Client: Which surface of the target does the binder cover?

Consultant: Mostly a set of strands and adjoining loops on a MATH domain-containing protein from Araneidae, the orb-weaver spiders. The structures and outcomes we discuss are all computed, not measured, and real binding may differ.

Client: Here is the target: MAGTNQRQTVDRRVNTSEGHYVRWEISVRDLHLLRSWHFVKNYRTFCKTSPTSWDFKMWFPEVREDGTASLSVSLTRIDSVNVDLEASIWVDIDNLEENLIFPKQSFTKGGMAPGSEMQETVEIVPLPNMRAAIHQNVIVLVTLTISSCHSSE

And the starting 75-residue minibinder: SEYDELADELDGLLKSLNSKDTQEYYRSLKQRARAVKRMGGPKAERAIRALRSSISFMKRVIDHSARRRRRRNGQ

Structure prediction before any mutation:
């Protein structure tokens, strides 16, 4: 049974007057196994003013032998609350020594009405001197930021 | 040392705390850092990594709040 990823997800949440934040940490056994893996999470803000719900998906359509990969993310708003929001997705991919393997990725979209989606695909290339051995564990860090749900007065 | 770097990083965040929730989270991180200082071996290494990730998250929350204030003030 080769290629089975062992995944552990750590979930941390913070709310401020400026927005709602969640961090997920996902351990992935092998960099090349990312191409057969996808990460799916539902996130509810439980905002007292504008409680919104989001479906997040992350996957890697391509991972080459030299470590070059395609990263895809999708964030879909699934609540019906009549408010437009700003959302950001941040993706960091580290080795077990906590060094970045790829440049940090961030995506931001404003004006997200009910049912809208942010979908992004980018090519990512390992940082210099970070061509990882294919057997190295990686840690994928995802941060979602949901803001504008508390109107400023 | 790794712990000293972590402690310095936490101390640097103190002046940037900008809400009740970030102050609570900072206090939680400080408590976790004290507990880690008493650990040894592989448990300490894993705890330091988890704490570093939490600090990174805190930085992102603080930075986002600062960016939103600049947008509101910077007409």
């Amino acid at each position: 049974m080769a290629g089975t990823n062992q995944r552990q997800t750590v979930d941390r949440r913070v709310n401020t007057s400026e927005g709602h934040y969640v961090r997920w940490e996902i351990s992935v056994r092998d960099l090349h196994l990312l191409r057969s893996w996808h990460f799916v999470k539902n996130y509810r803000t439980f905002c007292k003013t504008s409680p919104t719900s989001w479906d997040f998906k992350m996957w890697f359509p391509e991972v080459r032998e030299d470590g070059t990969a395609s990263l895809s993310v999708s964030l879909t708003r699934i609540d019906s609350v009549n408010v437009d929001l700003e959302a950001s997705i941040w993706v960091d991919i580290d080795n077990l020594e906590e060094n970045l393997i790829f440049p940090k990725q961030s995506f931001t979209k404003g004006g997200m009405a009910p049912g809208s989606e942010m979908q992004e695909t980018v090519e990512i290339v390992p940082l210099p001197n970070m061509r990882a051995a294919i057997h190295q564990n990686v840690i994928v860090l995802v941060t979602l930021t949901i803001s504008s749900c508390h109107s400023s007065e | 040392s790794e712990y000293d770097e972590l402690a310095d990083e936490l101390d640097g965040l103190l002046k940037s705390l900008n809400s009740k929730d970030t102050q609570e989270y900072y206090r939680s991180l400080k408590q976790r850092a004290r507990a880690v200082k008493r650990m040894g071996g592989p448990k300490a290494e894993r705890a330091i990594r988890a704490l570093r990730s939490s600090i990174s998250f805190m930085k992102r929350v603080i930075d986002h709040s600062a960016r939103r204030r600049r947008r509101r003030n910077g007409q």

How do they meet?

Consultant: Mainly through the binder's third helix. Its F57 and V61 lie against target V14 and Y21, with target R12 and R23 alongside, and its arginines reach target E18, E86, D92 and E98. Each trial modifies the best design so far, the parent.

Client: Is binding preserved with Y25→W?

Consultant: Yes, it is predicted to be essentially preserved. On the binder's second helix, either ring rests against target V14, so the larger one seems to add little. The parent stays.

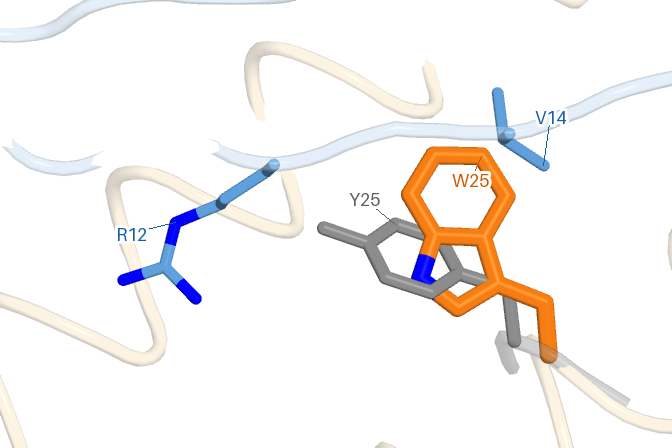
Y25→W near target R12 and V14, with the old side chain gray, the new one orange and target residues blue. These views use one predicted model apiece and draw its polar contacts as dashes; only those that persist from model to model count as bonds in the text.

Client: What happens with S56→D?

Consultant: Predicted binding goes up. Serine, on the third helix, only grazes target R23, whereas aspartate forms a salt bridge with it. This is a lone swap, so it earns the credit, probably through that charge pairing. It becomes the parent.

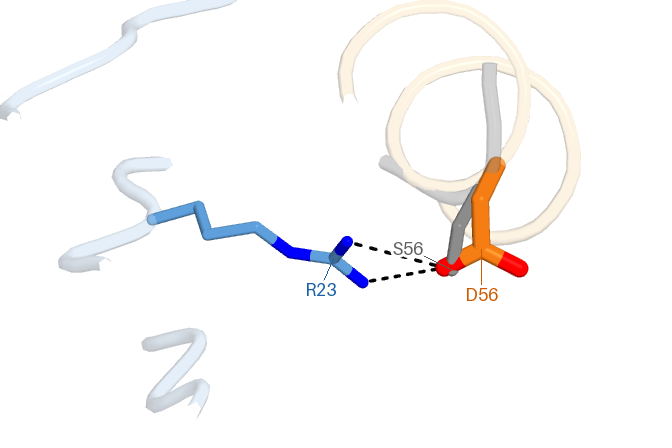
S56→D beside target R23.

Client: Does K15→V + S65→D + R68→M bind less well than the parent?

Consultant: No, it is modelled to bind better. Binder K15 had no steady contact, but V15 pairs its backbone with target R13 and N15, strand against strand. Valine's preference for strands may help. Binder residues 10 and 11 also gain backbone hydrogen bonds to the target.

On the third helix, D65 keeps serine's hydrogen bonds to target T16 and Y21, while M68 gives up arginine's salt bridges to target E18 and E86 but still leans on E18. No single swap can claim the gain, and all three carry forward.

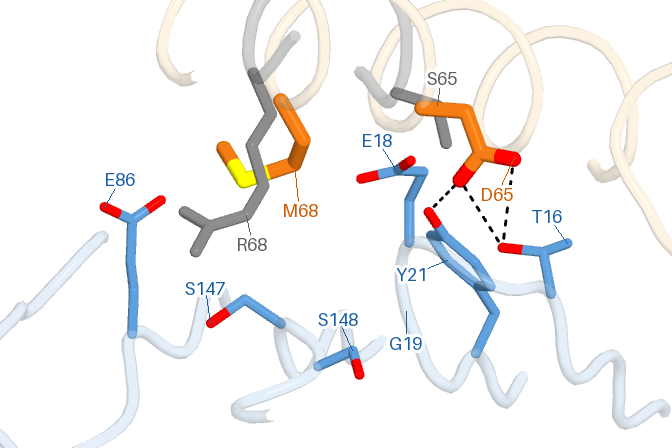
S65→D and R68→M among target T16, E18, Y21 and E86.

Client: Does binding hold up with D11→M + L14→Q + T22→N?

Consultant: No, the prediction is for reduced binding. Binder M11, on the first helix, still touches target V10 but loses the salt bridge to target R12 and the backbone pairing with target D11. The other swaps change little against target R13 and T16, making position 11 the likeliest cause. The parent stays.

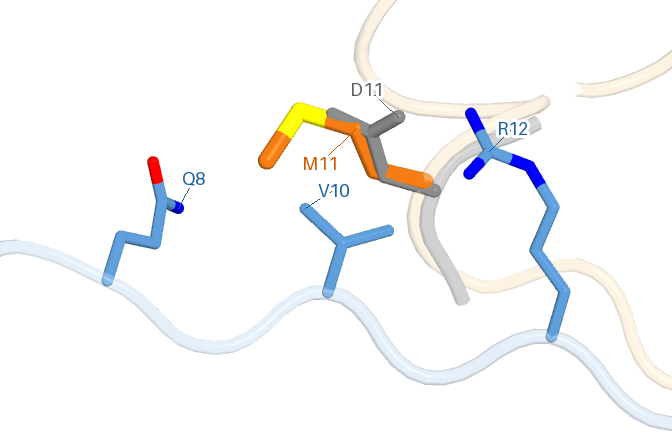
D11→M near target V10 and R12.

Client: What becomes of binding with L17→T + D56→Q + F57→Y?

Consultant: It is expected to fall sharply, and the binder shifts position. Binder T17 loses the backbone pairing with target N15, and neutral Q56 loses the bridge to target R23. Y57 hydrogen-bonds to the backbone of target R12 but no longer lies against target Y21 or V22. With several anchors disturbed, the blame can't be divided. None is kept.

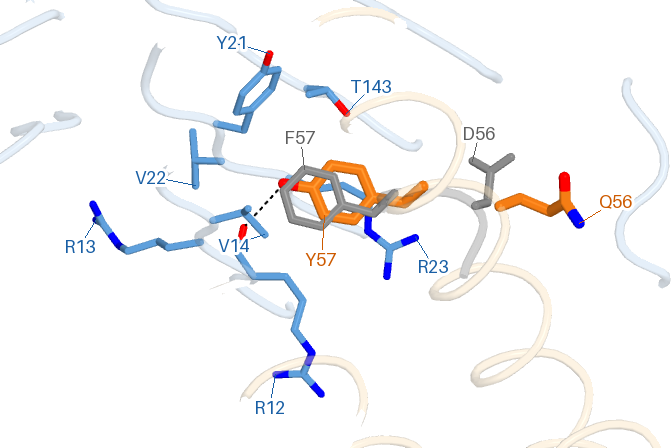
F57→Y and D56→Q around target R12, V14, Y21 and R23.

Client: Is S53→P + F57→I + R60→E a weaker binder than the parent?

Consultant: No, it is predicted to bind about as well. Binder P53 trades hydrogen bonds to target R12 and E25 for packing. I57 covers most of phenylalanine's patch, suggesting that a nonpolar side chain can serve without a ring. E60 gives up the bridge to target D92 and packing on target W90, but also removes a positive charge near target R23 and K104. These effects may offset each other. The parent stays.

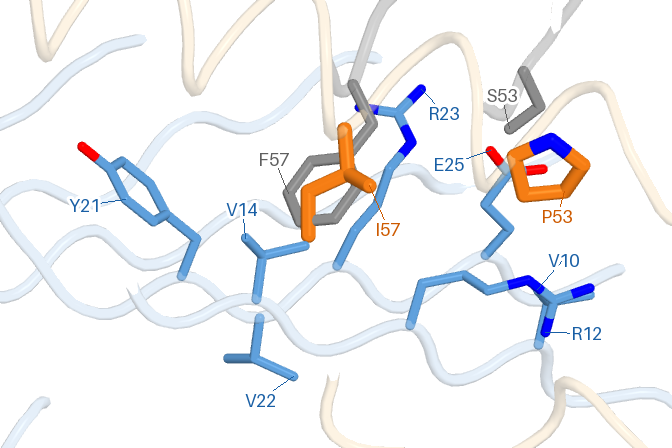
F57→I and S53→P near target R12, V14, Y21 and E25.

Client: Is binding maintained with L10→A + R49→N + D65→N?

Consultant: No, modelled binding is greatly reduced. Binder N65 keeps aspartate's contacts, and position 49 hardly reaches target E98 either way. The visible loss is on the first helix: A10 lacks leucine's backbone hydrogen bond to target R12, and neighbouring binder D11 lets go too. Leucine's bulk may hold that segment in place. These swaps are dropped.

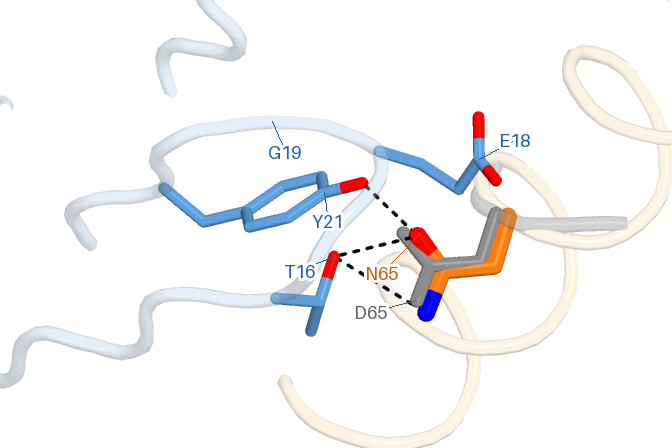
D65→N beside target T16, E18 and Y21.

Client: What happens with D11→I + V15→Q + V61→Y?

Consultant: Predicted binding drops steeply, and no reliable bound arrangement emerges. In the parent, binder D11 and V15 pair with the target's strand, and V61 sits on target V14 and Y21. Tyrosine might crowd that spot, but there are no dependable new contacts to judge by. The parent stays.

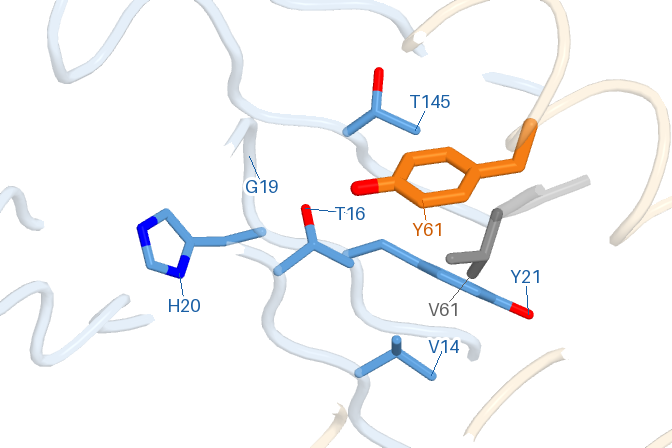
V61→Y near target V14, T16 and Y21.

Client: Does S53→N bind less well?

Consultant: Yes, less well in the prediction. Binder S53 hydrogen-bonds to target R12 and E25; asparagine keeps E25 but switches from R12 to R23. Binder D11 loses its hold on the target too, including its bridge to R12. Serine and proline both touch R12, so engaging that arginine may matter more than how it is done. Serine stays.

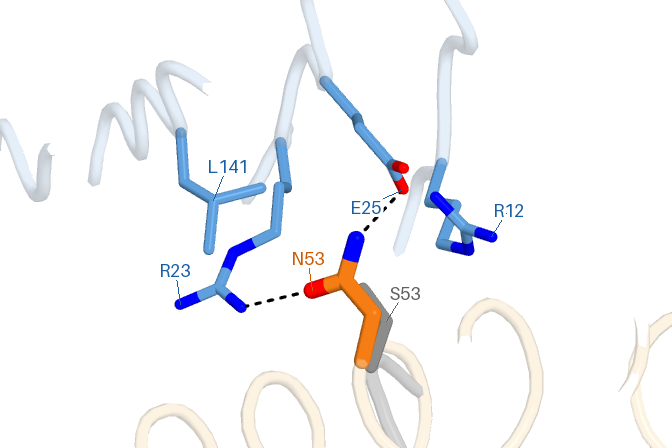
S53→N among target R12, R23 and E25.

Client: Is binding preserved with S16→L + R52→H + M68→H?

Consultant: No, it is expected to weaken. Binder H52 merely touches target E98, where arginine made a salt bridge, and L16 loses serine's faint contact with target N15. H68 gains a hydrogen bond to target E18, but binder residues 10 and 11 lose their backbone bonds to the target. The losses apparently outweigh the gain, and the parent stays.

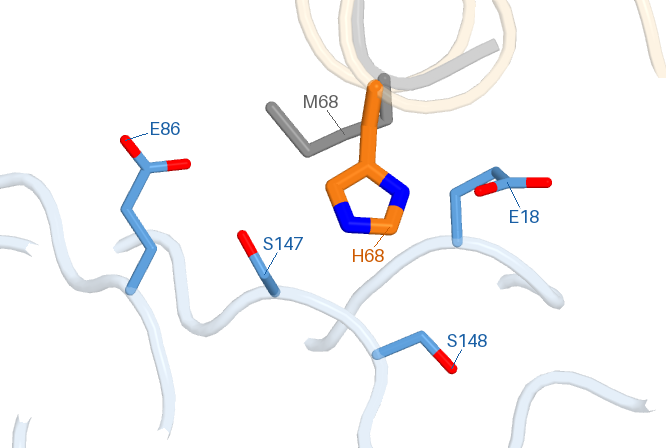
M68→H near target E18, E86 and S147.

Client: How does binding respond to L10→W + A50→E + M58→L?

Consultant: It likely falls a long way, going by the prediction. Binder W10 loses the backbone bond to target R12, and binder D11 disengages, as it did with alanine at 10. Perhaps that position needs leucine's particular shape. E50 could in principle bridge to target R12, but shows only the backbone bond alanine already made. L58 loses a glancing contact with target V14. Nothing carries forward.

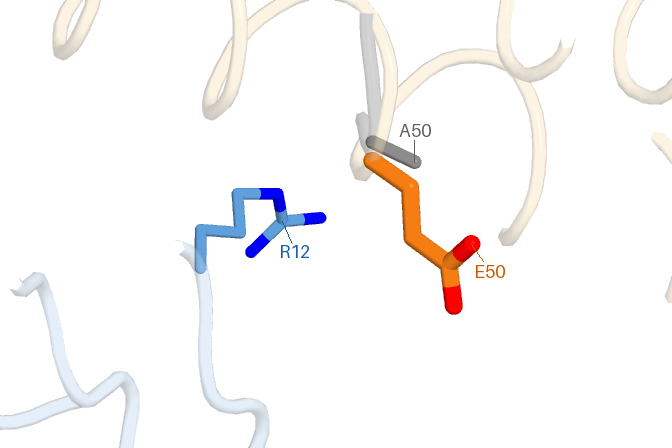
A50→E beside target R12.

Client: Does D11→H + F57→M + V61→T bind less well than the parent?

Consultant: Yes, it is predicted to bind far less well, with no trustworthy placement on the target. The swaps remove the aspartate that bridged to target R12 and alter both main side chains covering target V14 and Y21. Flexible methionine and polar threonine may cover that patch poorly, though this is conjecture. The parent stays.

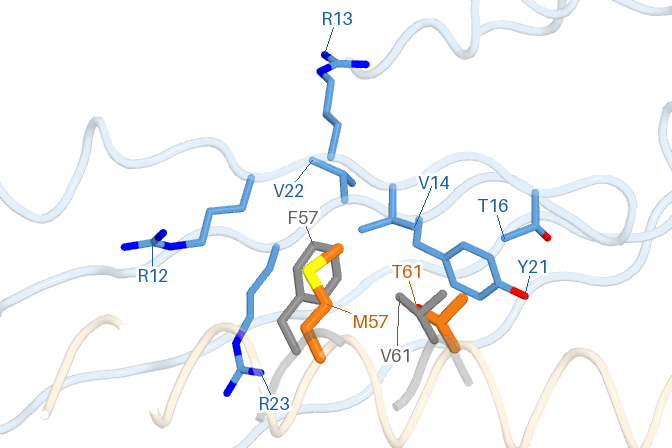
F57→M and V61→T around target V14, Y21 and R23.

Client: Does binding survive L13→I + D56→S + V61→I?

Consultant: Yes, computed binding is essentially unchanged. Binder I61 covers target V14 and Y21 as valine did. I13, in the loop before the binder's strand, loses its backbone pairing with target R13, but binder G12 gains one with target D11. S56 now hydrogen-bonds to target R23, so the salt bridge appears dispensable in this setting. The parent stays.

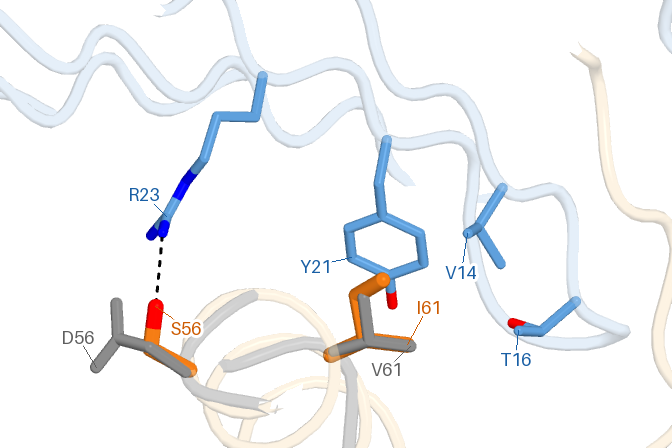
V61→I and D56→S near target V14, Y21 and R23.

Client: What happens with Y3→L + D11→N + L14→N?

Consultant: Predicted binding rises. Binder N11 keeps touching target V10 and replaces the salt bridge to target R12 with a hydrogen bond, although its backbone pairing goes. N14 rests on target R13 as leucine did, and position 3 makes no steady contact either way. Binder L13 and M58 gain packing on target R12 and V14, respectively. A closer fit may explain the gain, but no swap is isolated. This is the new parent.

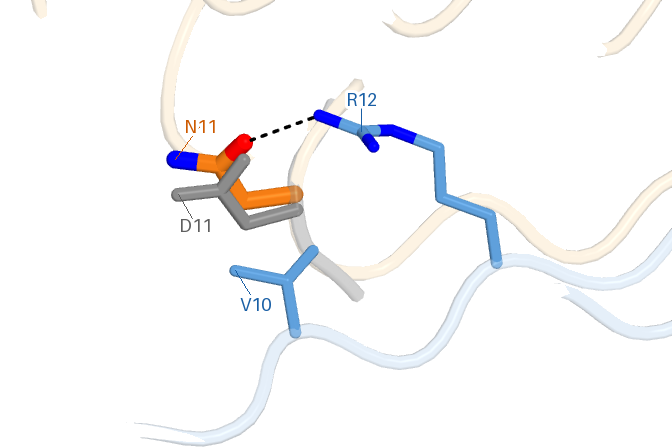
D11→N beside target V10 and R12.

Client: Is S16→D + T22→V + M58→L weaker than that parent?

Consultant: No, it is modelled to bind about equally. Binder D16 preserves serine's hydrogen bond to target N15, position 22 only brushes target T16 either way, and L58 loosens methionine's contact with target V14. That tolerance points to L10→W or A50→E as the trouble in the earlier trial containing M58→L. The parent stays.

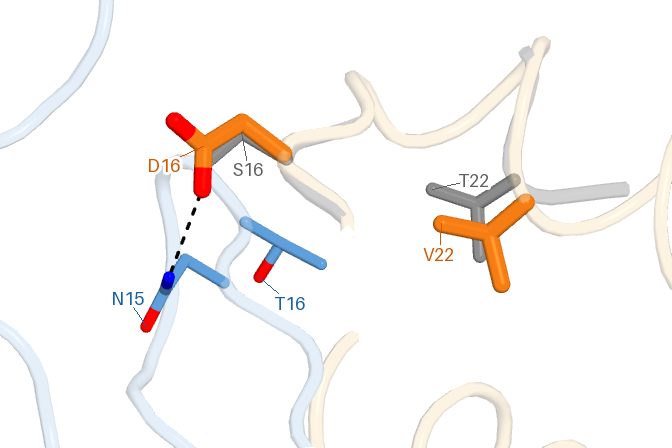
S16→D and T22→V near target N15 and T16.

Client: Is binding retained with L17→I + D56→E + R67→E?

Consultant: No, a large reduction is predicted. Binder I17 loses the backbone pairing with target N15, as threonine did, although both usually suit strands. E56 keeps its charge but scarcely reaches target R23, and reversing the charge at 67 ends a salt bridge to target E86. Binder residues 10 and 11 also release target R12. Any of the swaps could contribute, and none is kept.

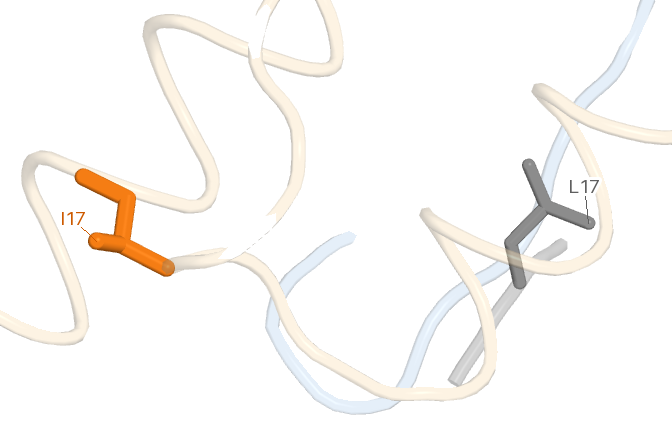
L17→I, with the old binder overlaid on the new pose and no target residue close enough to draw.

Client: What becomes of binding with N11→D + N14→G + V15→K?

Consultant: It is expected to fall heavily. All three binder positions lose steady contact, including V15's backbone pairing with target R13 and N15. Aspartate at 11 worked in earlier parents, so suspicion falls on flexible glycine and the return of lysine, which may together destabilize the strand. The parent stays.

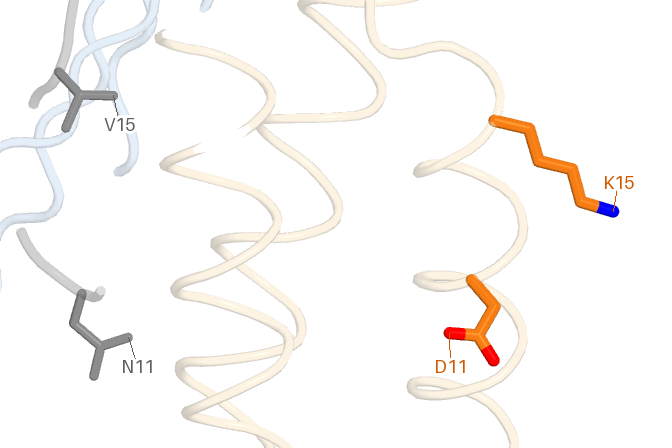
V15→K and N11→D, with the old binder overlaid on the new pose and no target residue close enough to draw.

Client: Which design is best overall?

Consultant: The one carrying Y3→L + D11→N + L14→N + K15→V + S56→D + S65→D + R68→M. It is predicted to bind far better than the start, with a confidently modelled interface.

Its sequence is: SELDELADELNGLNVSLNSKDTQEYYRSLKQRARAVKRMGGPKAERAIRALRSSIDFMKRVIDHDARMRRRRNGQ

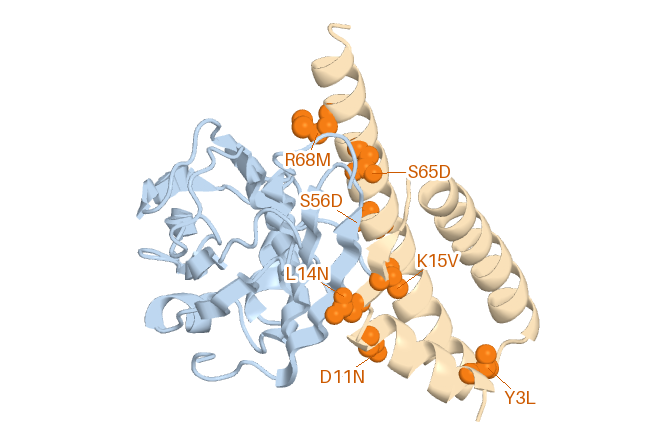
The final complex, with the target pale blue, the binder pale orange and side chains that differ from the start as orange spheres.

Client: So what does this target want from a binder?

Consultant: The predictions favor a strand and a helix working together. The binder's L13, V15 and L17 pair backbones with target R13 and N15, while L10 and a short polar residue at 11, asparagine or aspartate, engage target R12.

On the third helix, they favor nonpolar side chains over target V14 and Y21: phenylalanine or isoleucine at 57, and valine or isoleucine at 61. Around these, the best design places serine at 53 toward target R12 and E25, aspartate at 56 against target R23, a hydrogen-bonding residue at 65 for target T16 and Y21, and arginines facing target E18, E86 and E98.

Avoid asparagine at 53, which lowers predicted binding by itself. With less certainty, because these swaps come in groups, avoid replacing L10, V15 or L17, or using bulky residues at 11, glycine at 14, longer side chains at 56, or hydroxyl-bearing ones at 57 and 61. The most common feature of designs predicted to be weaker is that binder residues 10 to 17 lose part of their hold on the target's strand.